The target is a TfoX/Sxy family protein from a Deltaproteobacteria bacterium, possibly a single domain of it. Its binding site consists of strands rich in methionine and aromatic residues, bordered by loops carrying aromatic and charged side chains.

Target sequence: MEKPTEAIVRLFHSLIPGDPAVERRSMFGMPCAFVNGQMFLGTFEDSLVLRVGPTRAAALHGEAGLAVFSPPRGGAWKEYLQVSPTLLGDNSRLPGLVDEALTFTAAAPPKKKAAPRRAPKQAPKT

Starting minibinder, 63 residues: DDELEHRIKREAWLVWLEMRRKSDNAIDIEAFAAELNAAVRRFGHTERVRRIIRRVIRDRFGV

This is the structural model for those sequences.
């Protein structure tokens, strides 16, 4: 399995909105974009991963080049849309989809539930 | 070597994103390491795999 291609990385960078709240980070060698500390656009292999929410991801699932993100294990992550530019055929839809992902992620309520920690163990290694 | 590292980094990305989508809390490094080791178990239990995992965690979390 290969790292993100130069083509998908160039496409990713061309799609970053100009909004100053957007932050780029590389996560494990894969470029990603964040708003309020949450990823709304990422790269995975030769595709883009967009957090558009479960309603939009389900509505788009099955169109050419568009599917609910289903990582190799663990089943579908229902709020994430995977976009394959090769199968999409035309990148003209991508800026709109990225804007949808930015809007959804910026407005999504934060998850505030903190799980109780188990009893303390030894101090973490450095 | 380069291909194995990329495979492990891809699994690390998946583990990280799954943990982030389930919790607003900072990533628990020990839990991340345990999940990553489980996710890459099929790649073998070699010292090379273990060394790559430690480097990935160190580079991401500064430990």
């Amino acid at each position: 399995m290969e790292k993100p291609t130069e083509a998908i990385v160039r496409l990713f960078h061309s799609l970053i909105p100009g909004d100053p709240a957007v932050e780029r980070r590389s996560m494990f060698g894969m470029p990603c974009a964040f708003v309020n500390g949450q990823m709304f656009l990422g790269t995975f292999e030769d595709s883009l991963v967009l957090r558009v929410g479960p309603t939009r991801a389900a509505a788009l699932h099955g169109e050419a080049g568009l599917a609910v993100f289903s990582p190799p294990r663990g089943g579908a992550w229902k709020e994430y849309l995977q976009v394959s530019p090769t199968l999409l055929g035309d990148n003209s839809r991508l800026p709109g989809l990225v804007d949808e992902a930015l809007t959804f992620t910026a407005a999504a309520p934060p998850k505030k539930k903190a799980a109780p920690r188990r009893a303390p163990k030894q101090a973490p290694k450095t | 070597d380069d291909e194995l590292e990329h495979r492990i980094k891809r699994e690390a990305w998946l583990v990280w994103l799954e943990m982030r989508r389930k919790s607003d809390n900072a990533i628990d490094i020990e839990a991340f390491a345990a999940e990553l080791n489980a996710a890459v178990r099929r790649f073998g239990h070699t010292e090379r795999v273990r060394r790559i995992i430690r480097r990935v965690i160190r580079d991401r979390f500064g430990v």

Binder helix 1 supplies most of the starting interface, with W13, L14, W16 and L17 facing the target's hydrophobic surface, while residues from all three helices surround target F28. All complexes described here are models, and the outcomes drawn from them are predictions rather than measurements.

## Design 1

W13Y/L14I/R21V is predicted to be deleterious relative to the starting design. Binder Y13 hydrogen-bonds to target T43 but gives up the tryptophan's contacts with C32, M39, V49 and F69, while binder I14 exchanges target F69 for P72. The pose shifts, and the new hydrogen bonding may not repay the lost hydrophobic contact.

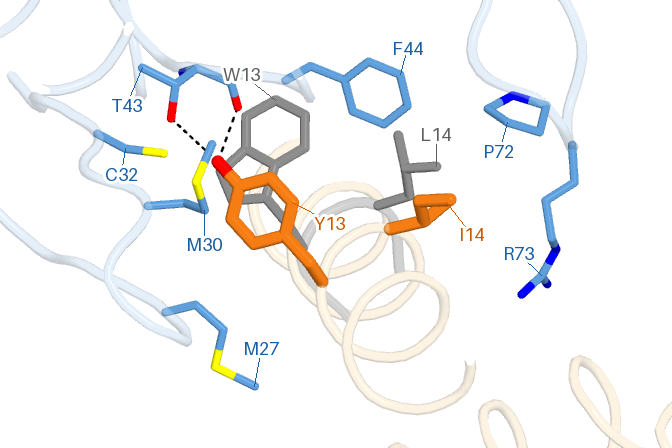
W13Y and L14I near target M27, T43, F44 and P72, with old side chains gray, new ones orange and target residues blue. Each close-up shows one of several predicted models, with close polar atoms joined by dashes; the text follows the consensus of the predictions, so the two can differ.

## Design 2

The prediction for W13Q/N25V is also deleterious. Binder Q13 hydrogen-bonds to the target T43 backbone but no longer reaches F28, C32, M39, V49 or F69. A small polar amide probably suits this nonpolar surface poorly, although the accompanying loop mutation, which only grazes the target, may contribute.

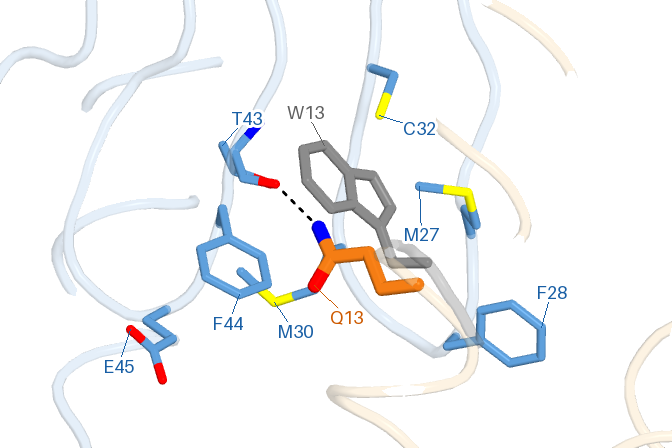
W13Q beside target M27, M30, T43 and F44.

## Design 3

E11M/L14Y/E18K is predicted to be strongly deleterious. Binder Y14 leaves target F44 and F69 for P71, P72, R73 and W77, suggesting that the ring does not fit where leucine sat. Binder K18 still touches target W77, but removing two glutamates may be unfavorable near the positive target R73.

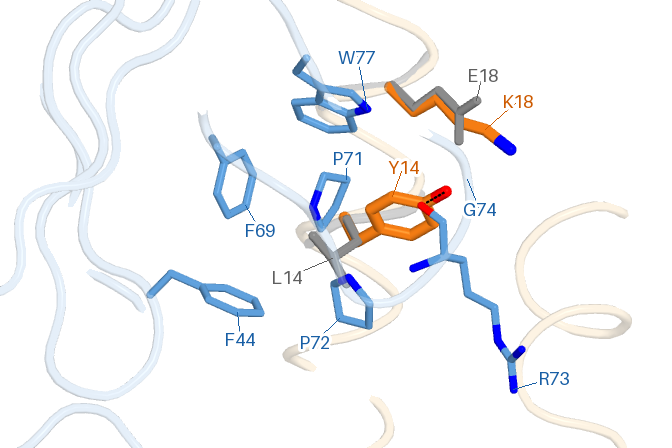
L14Y and E18K with target F44, F69, R73 and W77.

## Design 4

For R10H/R21W/V63L, the predicted effect is severely deleterious. The binder cannot be placed reliably, so its new contacts are unknown. In the current lead, binder R10 forms a salt bridge with target E45 and binder R21 lies against target W77 and Y80; disturbing either could matter.

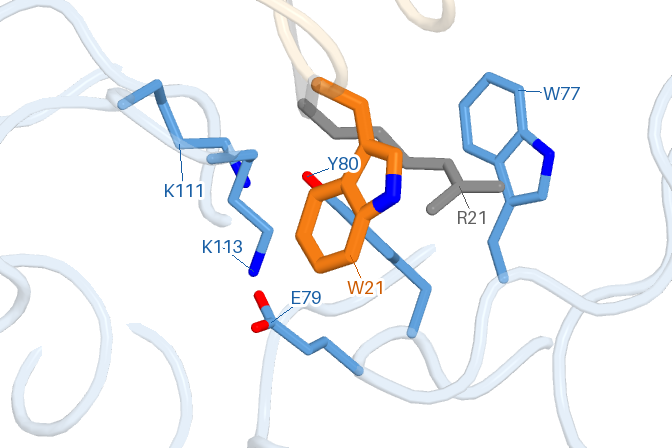
R21W near target W77, E79 and Y80.

## Design 5

R7F/L14I/N25M/F32H is predicted to be deleterious. Binder I14 again loses target F69, this time meeting P71 and P72, while H32 in binder helix 2 retains target F28. Isoleucine branches closer to the backbone than leucine and may fit less well, but its effect is not isolated.

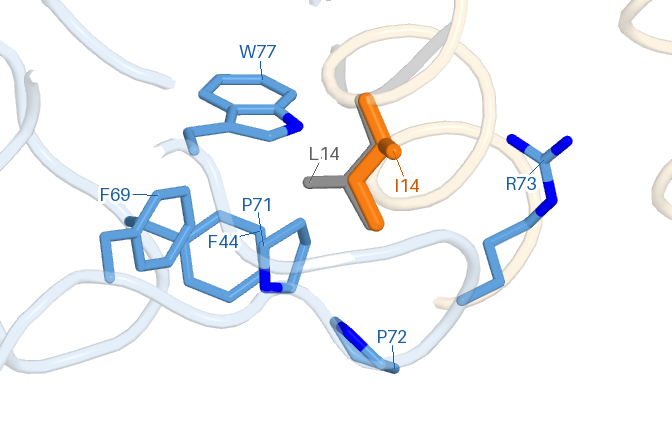
L14I among target F44, F69, P71 and P72.

## Design 6

A strongly deleterious effect is predicted for L14E/E30Q. Binder E14 touches target P71 in place of F44 and F69, whereas binder position 30 makes no stable contact before or after. The likelier cause is therefore the introduction of a charge beside aromatic rings.

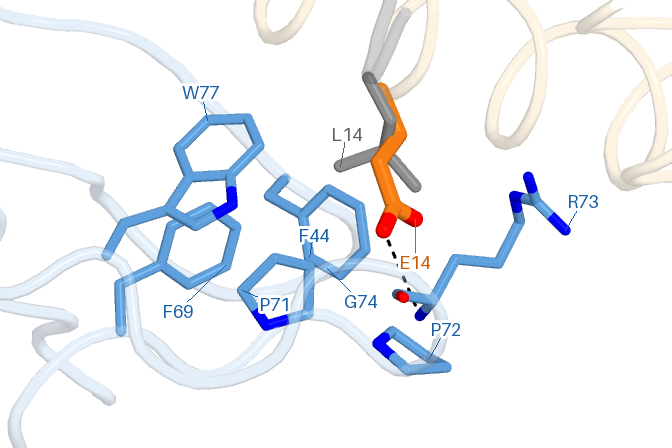
L14E beside target F44, F69 and P71.

## Design 7

W13F/R21Q/I27E/R60Q is predicted to be beneficial and becomes the current lead. Binder F13 retains target M27, M30, C32, M39 and F44 with a smaller, wholly nonpolar ring. In helix 3, R60Q removes a positive charge near target R25 and adds hydrogen bonds to the backbone of target S26 and F28. Binder Q21 and E27 contribute little direct contact, but as the pose shifts, binder E18 pairs with target R73 and binder F61 meets target F28. No single mutation can take the credit.

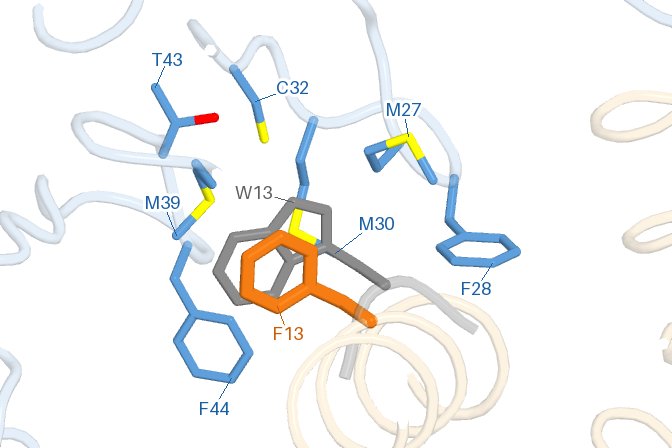
W13F among target M27, M30, C32, M39 and F44.

## Design 8

Against the new lead, H6A/L14F/E27R/Q60S is predicted to be strongly deleterious. No dependable pose emerges. Serine may be too short to reproduce the hydrogen bonds of binder Q60, and phenylalanine may crowd the space beside target F44, F69 and P71.

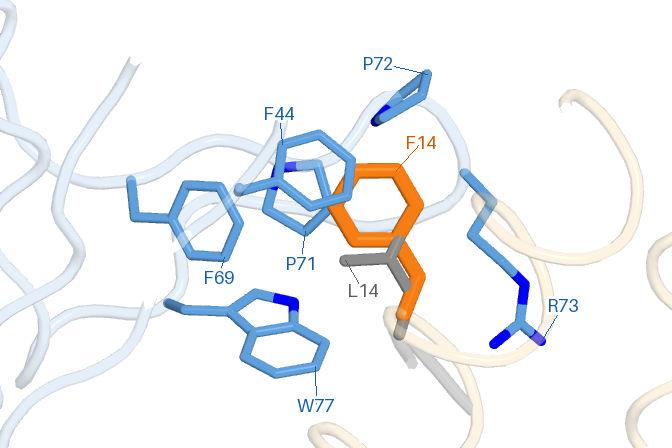
L14F near target F44, F69, P71 and W77.

## Design 9

R20E/N25D is predicted to be neutral and is not carried forward. Binder position 20 loses its hydrogen bond to the target G37 backbone, and the new carboxylates only brush target K111 and R117. That bond appears dispensable in this setting.

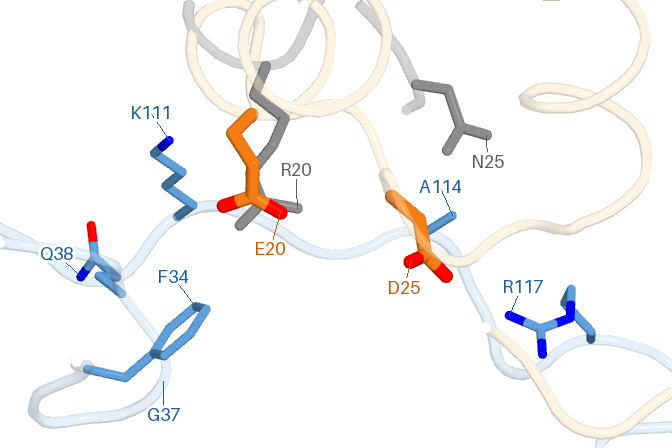
R20E and N25D with target G37, K111 and R117.

## Design 10

For R10K/W16Y/N25D, the prediction is deleterious. Binder K10 preserves the salt bridge to target E45, and binder Y16 keeps target M27 and F28 while adding F34 and a hydrogen bond to R25. Binder L17 loses target Y80, but overall the contacts do not clearly explain the result.

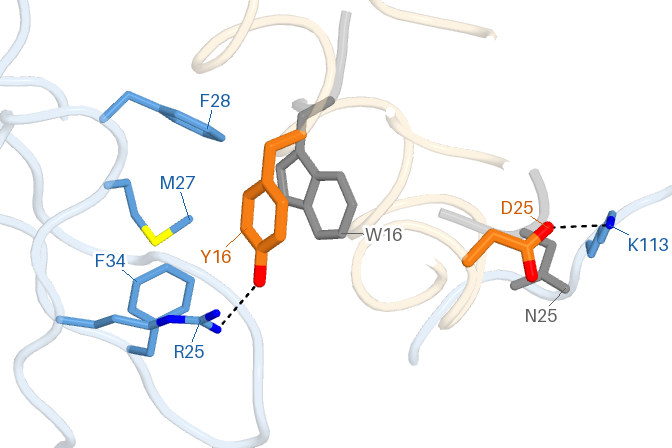
W16Y and N25D with target R25, M27, F28 and F34.

## Design 11

F32E/Q60W is predicted to be highly deleterious. The modeled placement is uncertain, but both original residues touch target F28. Glutamate would bring a charge against that ring, and tryptophan removes the amide that bonds to the nearby backbone, so both plausibly disrupt this anchor.

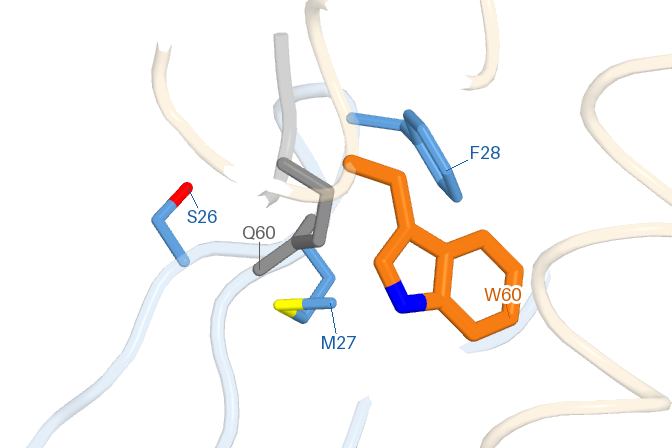
Q60W beside target S26, M27 and F28.

## Design 12

R10K/W16Y/D24E is predicted to be beneficial, and all three mutations enter the current lead. In a shifted pose, binder K10 still pairs with target E45, binder Y16 contacts target M27 and F34, and binder R20 gains a salt bridge to target E23. Binder F13, however, loses target M39 and F44. This design differs from design 10 only in carrying D24E instead of N25D. Neither loop residue makes a stable target contact in these two designs, so their influence is presumably indirect.

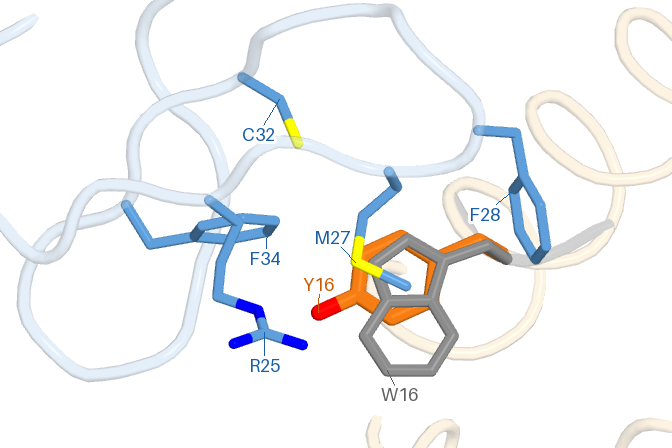
W16Y near target R25, M27 and F34, with the old binder laid onto the new pose.

## Design 13

The predicted effect of R20Y/E24H/E27D/Q60L is strongly deleterious. Without a trustworthy pose, only the old contacts offer clues. Tyrosine cannot replace the salt bridge to target E23, aspartate shortens the side chain paired with target R25, and leucine lacks the hydrogen-bonding amide of binder Q60.

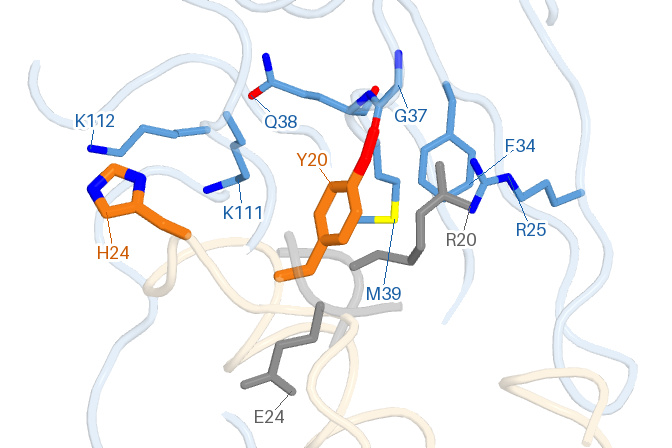
R20Y and E24H near target R25, F34 and Q38.

## Design 14

Y16A/L17Y/R20G/Q60N is likewise predicted to be strongly deleterious. Truncating binder positions 16 and 20 removes their contacts with target F34, and binder Y17 leaves target C32 and M39 for Y80 and K111. The shorter binder N60 bonds to the backbone of target F28 but no longer S26. Together these changes probably loosen the fit against the strands.

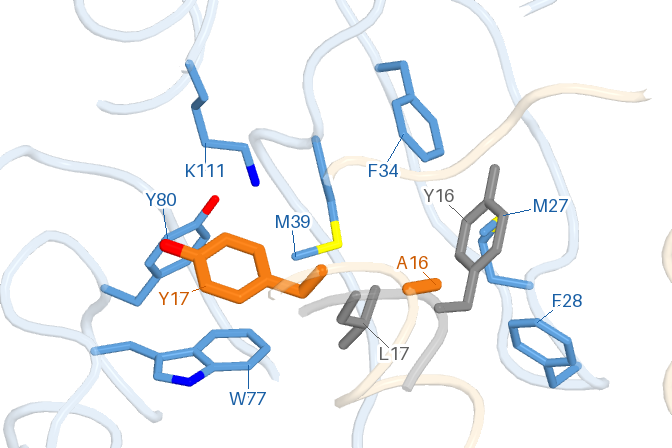
L17Y and Y16A with target M27, F34, M39 and Y80.

## Design 15

L14M/E18F is predicted to be deleterious. Binder M14 reaches target F69 and W77, but binder F18 cannot maintain the salt bridge to target R73. The pose also shifts, drawing binder F13 and L17 away from target C32. These losses may outweigh the added nonpolar contact.

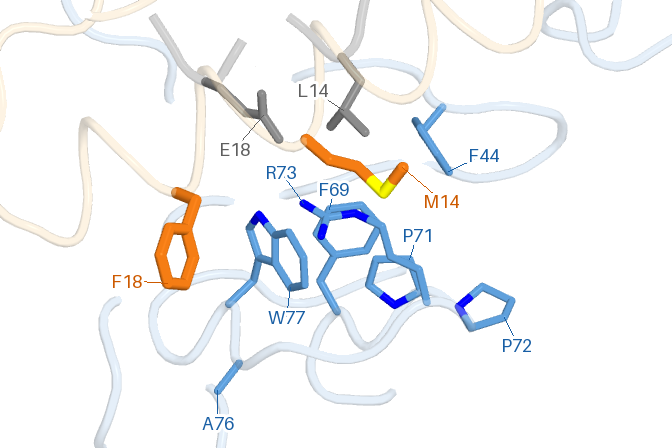
L14M and E18F beside target F69, R73 and W77.

## Design 16

A beneficial effect is predicted for L17F/S23G, and both mutations are kept. Binder F17 retains target M39 and W77 and trades C32 for M27 and F34, while binder F13, in a shifted pose, regains target M39 and F44 and adds W77. The larger ring plausibly fills the site better, although S23G, which removes a hydrogen bond to target Q38, may also help by freeing the binder loop.

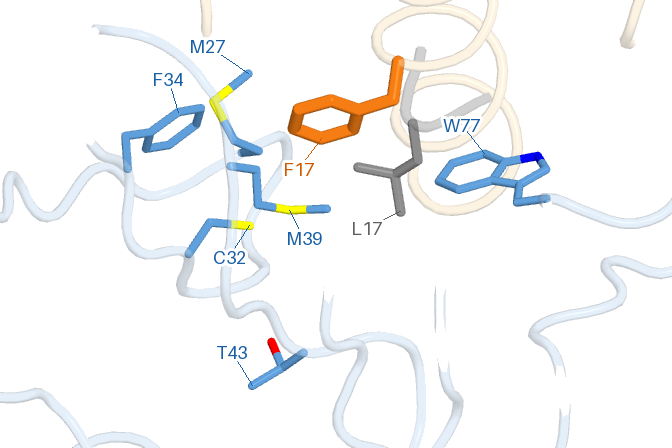
L17F among target M27, F34, M39 and W77.

## The resulting interface

Design 16 is the best overall. Its accumulated mutations, R10K/W13F/W16Y/L17F/R21Q/S23G/D24E/I27E/R60Q, are together predicted to be strongly beneficial relative to the start, and its interface is modeled with confidence.

Final sequence: DDELEHRIKKEAFLVYFEMRQKGENAEDIEAFAAELNAAVRRFGHTERVRRIIRRVIRDQFGV

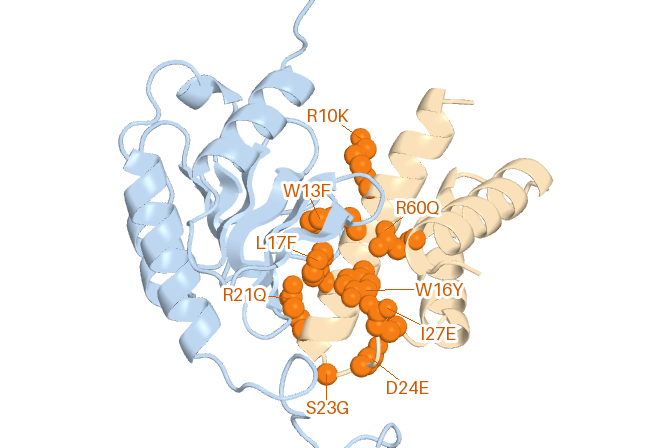
The final complex, with the target pale blue, the binder pale orange and side chains that differ from the start as orange spheres.

The predictions favor a nonpolar center on binder helix 1, with phenylalanine at positions 13 and 17 against the target's methionines and aromatic rings, leucine at 14 and an aromatic residue at 16. They also favor enclosing target F28 with binder A12, F32, V56 and F61, while glutamine at 60 hydrogen-bonds to the target backbone there. Around the rim, the preferred design offers complementary charges: binder K10 for target E45, binder E11 and E18 for target R73, and binder E27 for target R25.

Because mutations are always tested in combination, the warnings are inferences. The predictions argue against tyrosine or glutamine at binder position 13, replacing L14, removing the negative charge at 18, truncating 16 and 20, placing glutamate at 32, and exchanging Q60 for a shorter or hydrophobic side chain.